Scientist: The target is Protein E6: MARFEDPTRRPYKLPDLCTELNTSLQDIEITCVYCKTVLELTEVFEFAFKDLFVVYRDSIPHAACHKCIDFYSRIRELRHYSDSVYGDTLEKLTNTGLYNLLIRCLRCQKPLNPAEKLRHLNEKRRFHNIAGHYRGQCHSCCNRARQERLQRRRETQV

The starting minibinder is: QEAEDLIFVILILFEESDNSSELTNLFRSFAELSSGGGEDIFEEFFELLENGDDSVEFEFGGRVLSKRQLKEIFKEFLKFLDKYEIVQ

Co-folded model of the target and the binder:
């Protein structure tokens, strides 16, 4: 992997890194910044589609694998959780409509789409404040048994 | 029980390597345990770190790690996480 010594010339999105390296998401070989495992093809595409940030370790660009994204998200929750609010309260707090807010999934960091946001309103599910950013549940993560265990462990009843 | 698995992993890595290469191996081991362990493994771990005296020792197969040493290792691990943020 090429080195990017000058921080001002670093691409910070995976598609931009591919362009700079004259390659594609299908062909790029990139490692996880945390565990240094080579990302599988599905992990490369998902990192790009989630619009996550390429990070630099010793001037070498890295992404993150699925397991490390999950672990990163769990640790940030444990360290930085502060409160939970319903969507109408969140709109009041931010003075911004729910569909205009960037809200990522608590576990996988995927940006929530409008249907996923609407589900929180319809099912009276809360958004959780992690280090000043409100997180919710994507449909995929919500359907897992681990989401139910995570919710029980939070004890975030209102 | 699962918090003891985390302590065991730290103990093995602390004894086998220098401190500069450990964070990558530690992260890999924690990520593996997180994917295979219960959802509360790290909650129990944080509670264990916060409760009791720092001189408390943990023993696994004759190997010993003090809570103070464990906290120091984990503090460096958290700095590693904070240095490489993939979301904003």

Colleague: All structures and outcomes here are computed predictions, plausible but never measured.

Scientist: In the first trial, are the binder mutations E43D and E85S positive, negative or null for affinity?

Colleague: Negative, by prediction. Position 43, in helix 3, loses a marginal contact with target L78. In the tail loop, S85 trades several glancing contacts for a hydrogen bond to target Y72. Binder D82 also loses its salt bridge to target R79, which may outweigh that bond. The starting design remains the incumbent.

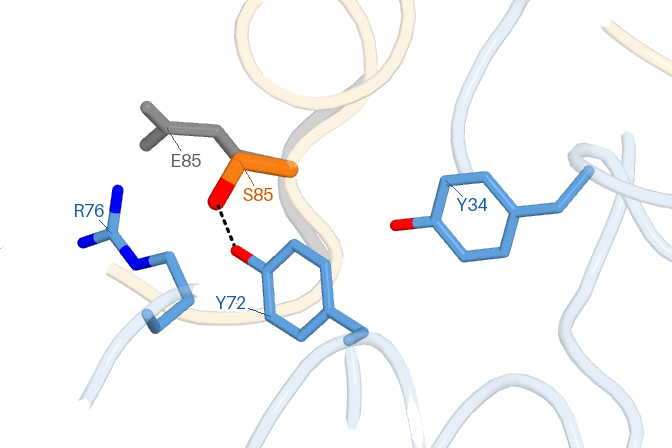
E85S near target Y34, Y72 and R76, with the old side chain gray, the new one orange and target residues blue. Only one of the repeated predictions is pictured each time, with dashes for its possible hydrogen bonds; the description keeps to bonds found in a majority of the models.

Scientist: Does the D40F and D82Q variant gain or lose affinity against the incumbent?

Colleague: It loses predicted affinity and is dropped. Position 40 has no lasting target contact either way, while neutral Q82, in helix 4, gives up the salt bridge to target R79. The missing charge is the likelier cause, though the mutations aren't separated.

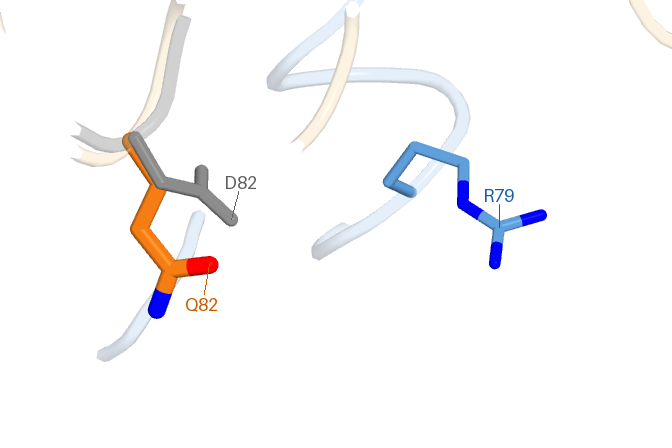
D82Q beside target R79.

Scientist: What does I86E do to target engagement?

Colleague: Expect much weaker engagement, with no reliable binding pose. In the incumbent's tail, I86 nestles against target V55, A64 and Y72 while its backbone hydrogen-bonds to that of target F53. Burying a carboxylate in such nonpolar surroundings is probably too costly, so I86 stays.

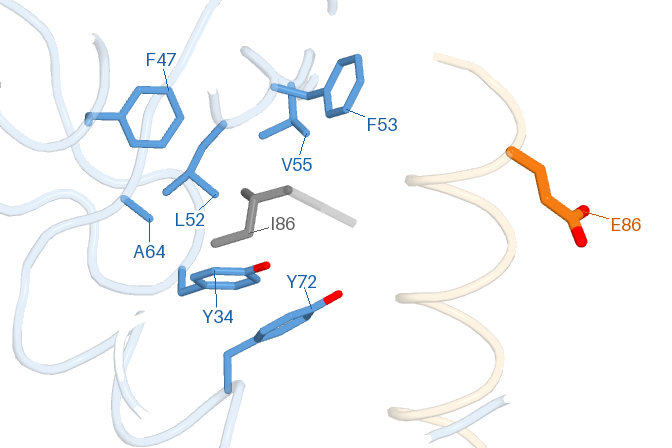
I86E laid onto the earlier design's pose, near target F53, V55, A64 and Y72.

Scientist: How would you rate E39S for affinity?

Colleague: Null, in the prediction. E39, in helix 3, only grazes target R74 and R152, and serine hydrogen-bonds to R74 instead. Exchanging a loose charge attraction for a small polar contact seems an even trade, and the incumbent stands.

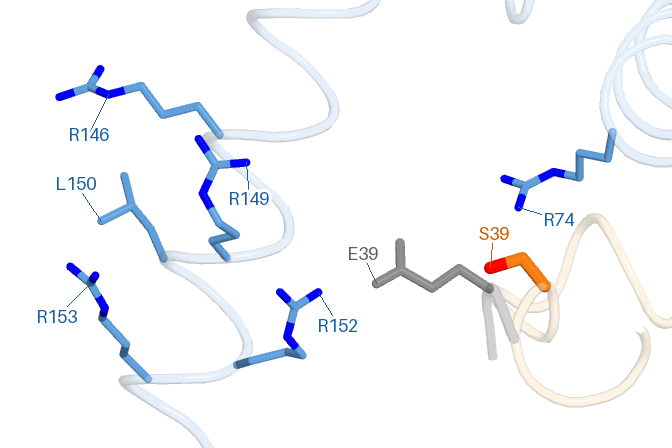
E39S among target residues including R74 and R152.

Scientist: Do T24F and S34Y together gain or lose affinity?

Colleague: Neither; predicted affinity is roughly conserved, and neither is kept. Both lie in helix 2. T24 touches target C35 and K36 and hydrogen-bonds to target R57, whereas F24 settles against target Y34, C68 and F71, partly displacing binder F27. The tyrosine at binder position 34 loses serine's contacts with target F71 and R74, while binder D18 and S21 gain polar contacts. The helix appears to reseat without net benefit.

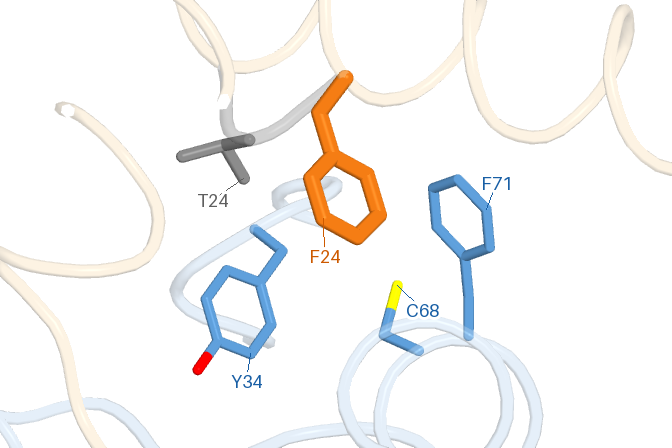
T24F near target Y34, C68 and F71, with the old binder laid onto the new pose.

Scientist: What follows for engagement from F42V with E85F?

Colleague: Far weaker engagement is predicted, and no convincing complex forms, so the pair is discarded. F42, in helix 3, rests against target F71, which valine may be too short to reach. E85F puts a bulky ring where glutamate only skims the target. Either could be responsible.

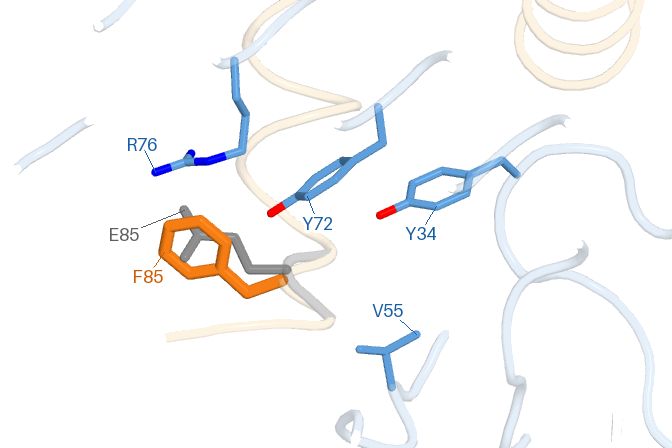
E85F near target Y34, V55, Y72 and R76.

Scientist: Is E22S positive, negative or null?

Colleague: Positive for predicted affinity, and it becomes the incumbent. Neither side chain at this helix 2 position holds a target contact. Elsewhere, binder S20 gains a hydrogen bond to target R57, and the backbone of binder Q88 gains one to target R135. The benefit looks indirect, perhaps a small shift in seating.

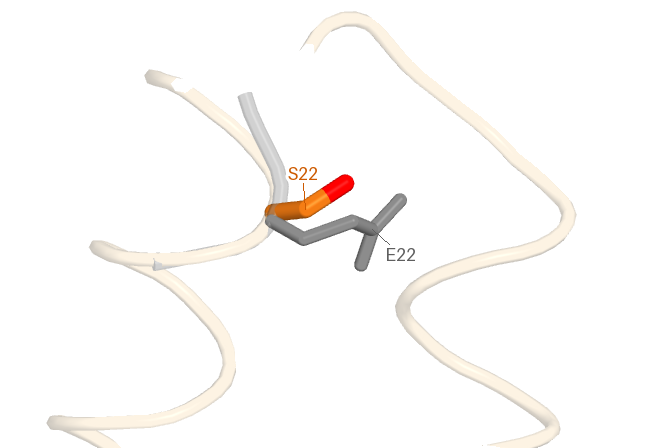
E22S, with no target residue close enough to draw.

Scientist: Does K75D gain or lose against that incumbent?

Colleague: It loses computed affinity, so lysine stays. This helix 4 position has no persistent target contact before or after, so contacts don't explain the result. Aspartate is a poorer helix former, which might matter.

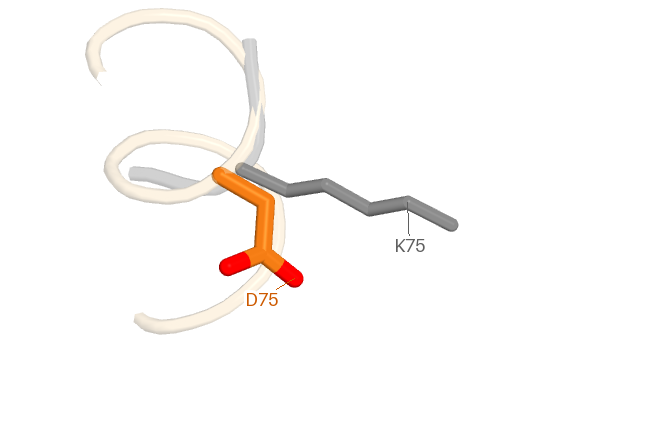
K75D, with no target residue in drawing range.

Scientist: What is the consequence of F30G?

Colleague: Weaker engagement, as modelled, and it isn't adopted. In helix 2, F30 leans on target F71, which glycine scarcely reaches. Binder A31 and S35 gain contacts around target K67, but these apparently cannot make up for a missing ring and a more flexible helix.

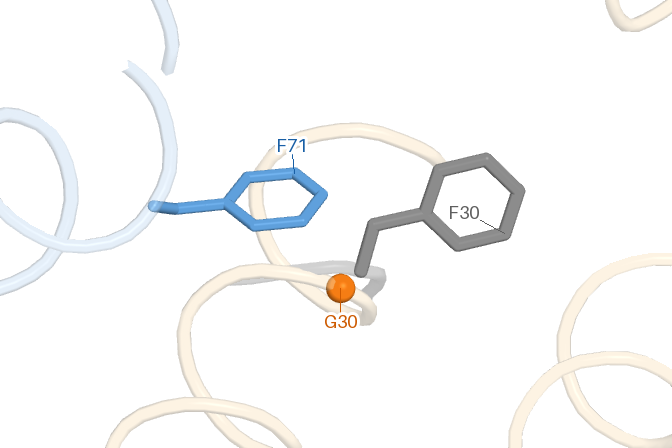
F30G beside target F71.

Scientist: How do R28I and F80P rate together?

Colleague: Negative for expected affinity; the incumbent holds. R28, in helix 2, lies against target C35 and hydrogen-bonds to its backbone, while isoleucine only brushes it. P80 loses phenylalanine's contacts with target Y34 and R57 and may distort helix 4. Other helix 2 contacts shuffle too, and the loss can't be assigned to one mutation.

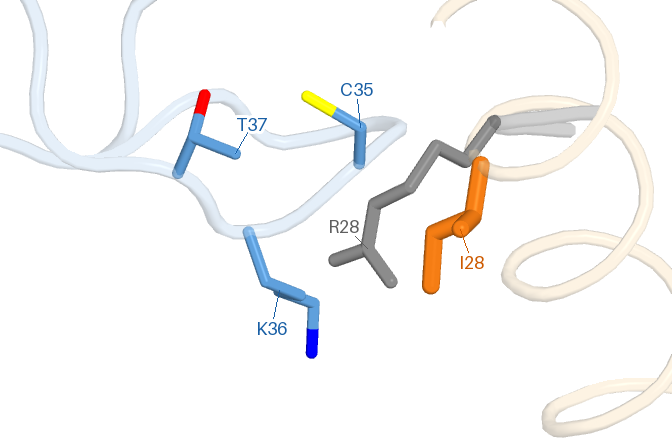
R28I near target C35, K36 and T37.

Scientist: Does combining F27L and L78M gain or lose affinity?

Colleague: It loses heavily in the prediction, with no dependable pose, and is set aside. In the incumbent, F27 fits against target Y34, C68 and F71, and binder L78, in helix 4, lies along target R79. Both replacements remain hydrophobic, so shape may be the problem, though at which position is unclear.

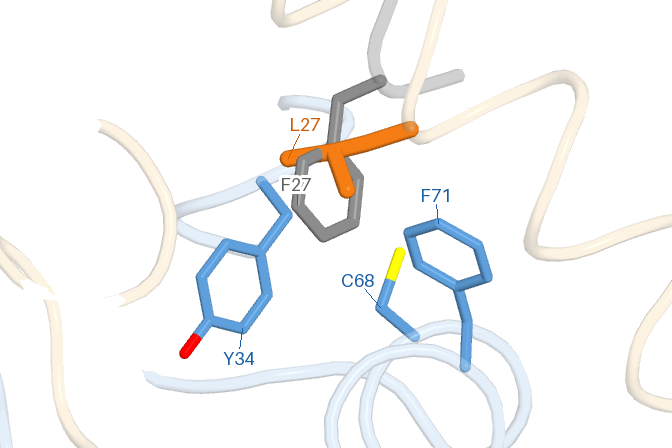
F27L near target Y34, C68 and F71.

Scientist: What does F42N mean for engagement?

Colleague: Much weaker predicted engagement, so F42 stays. Its ring covers target F71 and I75, whereas asparagine keeps no target contact, and binder E32 loses its salt bridge to target K67. This lone mutation suggests the site needs a large nonpolar side chain, consistent with the earlier variant containing F42V.

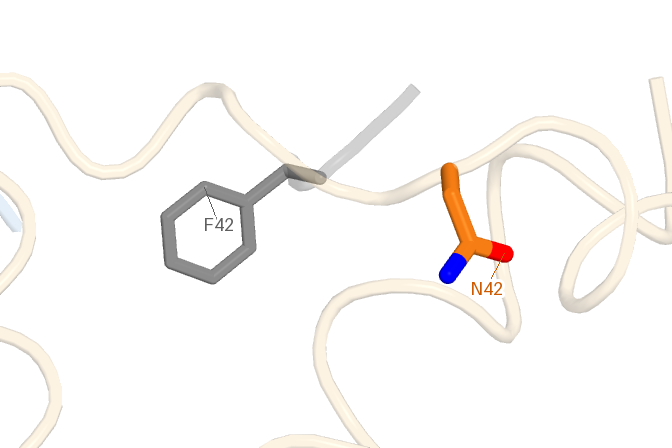
F42N, with the old binder laid onto the new pose and no target residue near enough to draw.

Scientist: Positive, negative or null for L78V with V87L?

Colleague: Strongly negative, by prediction, and neither is retained. V78 still meets target R79, and L87, in the tail, adds target Y72 to its contacts with target R104 and Q109. However, binder D82 loses its bridge to R79, even as binder E85 gains one to target R76. Valine's poor helix propensity or leucine's extra bulk might shift this end of the binder, but the contacts hardly explain so large a drop.

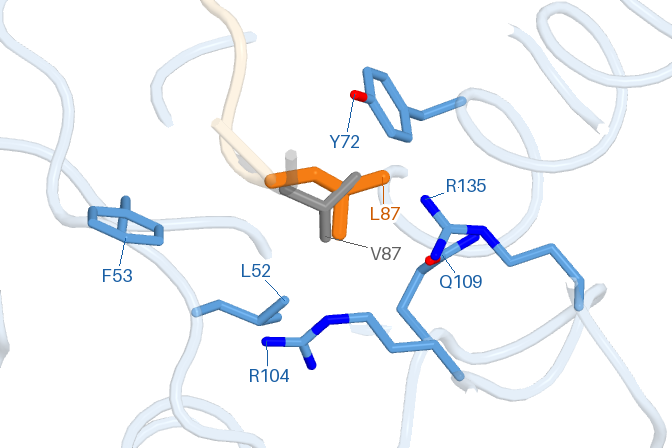
V87L among target residues including Y72, R104 and Q109.

Scientist: Does F80W gain or lose affinity?

Colleague: It loses modelled affinity, so phenylalanine stays. Tryptophan touches the same target residues, Y34 and R57. Binder L81 and I86 gain contact with that tyrosine, but binder S34 and E39 lose target F71 and R74, respectively. The larger ring may nudge the binder away from that part of the target.

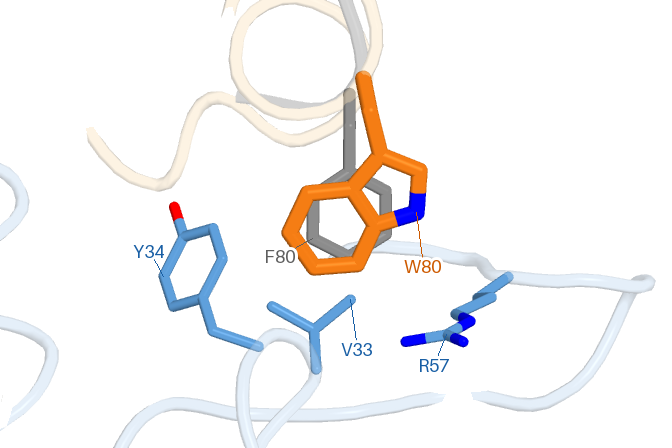
F80W beside target V33, Y34 and R57.

Scientist: How does E32Y affect engagement?

Colleague: It is expected to weaken it, and the incumbent is unchanged. E32, in helix 2, forms a salt bridge with target K67, while tyrosine makes only fleeting contact. An uncharged ring seems a poor substitute for that charge pairing.

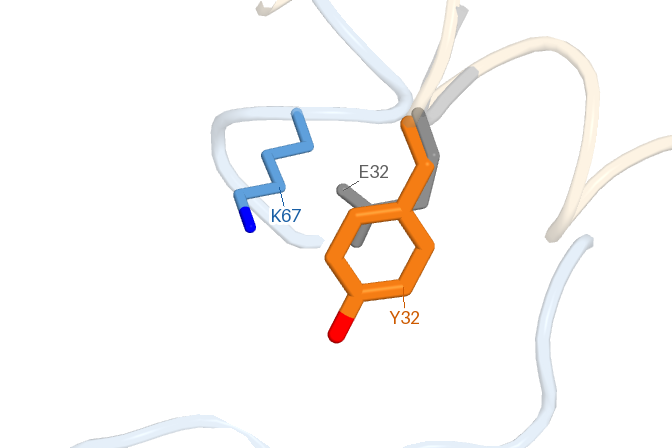
E32Y next to target K67.

Scientist: How would you rate F27V?

Colleague: Null for predicted affinity, and it isn't carried forward. Valine keeps target Y34 and F71 but loses target C68, while binder E39 gains a salt bridge to target R152. So a ring seems dispensable here. That casts some suspicion on L78M in the earlier pair with F27L, although leucine and valine needn't behave alike.

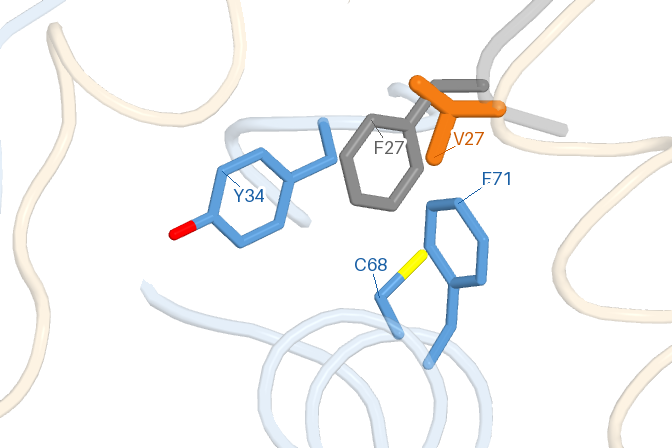
F27V near target Y34, C68 and F71.

Scientist: Does S34V with I86P gain or lose affinity?

Colleague: It gains predicted affinity and becomes the incumbent. V34 keeps contact with target F71 and adds target R74, while binder A31 and S35 close in on target K67. P86 gives up target A64 and Y72 but retains target V55 and the backbone hydrogen bond to target F53. Binder Q88 loses its bond to target R135. Valine's added nonpolar surface or a tail stiffened by proline could be helping; the trial doesn't separate them.

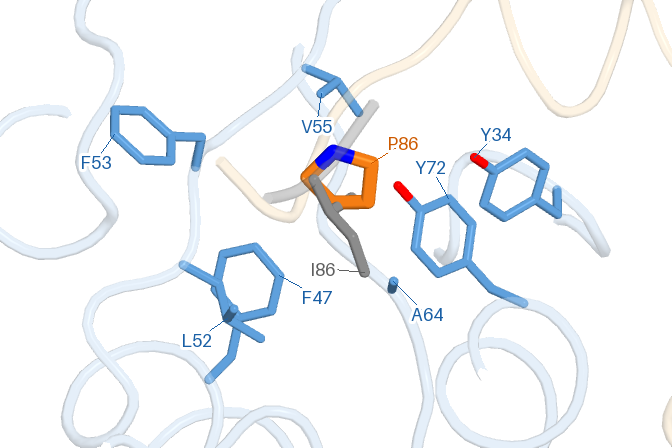
I86P among target residues including F53, V55, A64 and Y72.

Scientist: Which design is best overall?

Colleague: The one carrying E22S, S34V and I86P, predicted to bind far better than the start: QEAEDLIFVILILFEESDNSSSLTNLFRSFAELVSGGGEDIFEEFFELLENGDDSVEFEFGGRVLSKRQLKEIFKEFLKFLDKYEPVQ

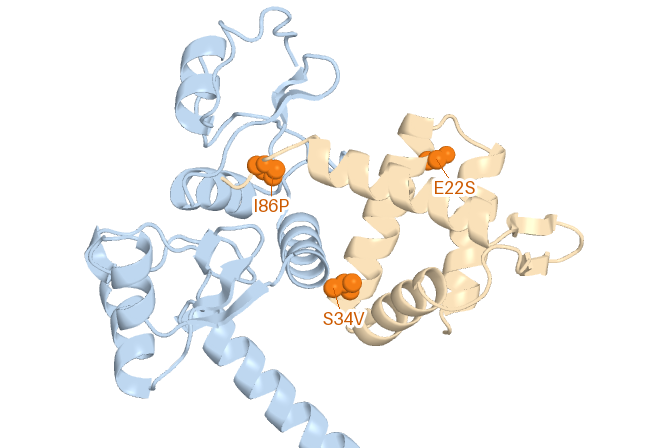
The final complex, with the target pale blue, the binder pale orange and side chains differing from the start as orange spheres.

Scientist: What does this target want from a binder?

Colleague: The predictions favor nonpolar cover around target F71 and I75. Binder F42 matters most clearly, supported by F30, with V34, F77 and L81 alongside. Position 27 accepts phenylalanine or valine. Against target Y34 and R57, they prefer phenylalanine to tryptophan at binder position 80; binder Y84 also sits there, though it is never varied.

In the tail, they favor isoleucine or proline at position 86, beside target V55, with the backbone bonded to target F53. Around the rim, they favor an acid at binder position 82, facing target R76 and R79, and glutamate at 32, although its bridge to target K67 is absent from the final model. Away from the target, they prefer serine at binder position 22 and lysine at 75.

Avoid a charge at binder position 86, a small polar residue at 42 and glycine at 30. Be cautious with proline at 80 and with replacing binder L78, since those changes fare poorly, though only ever in pairs.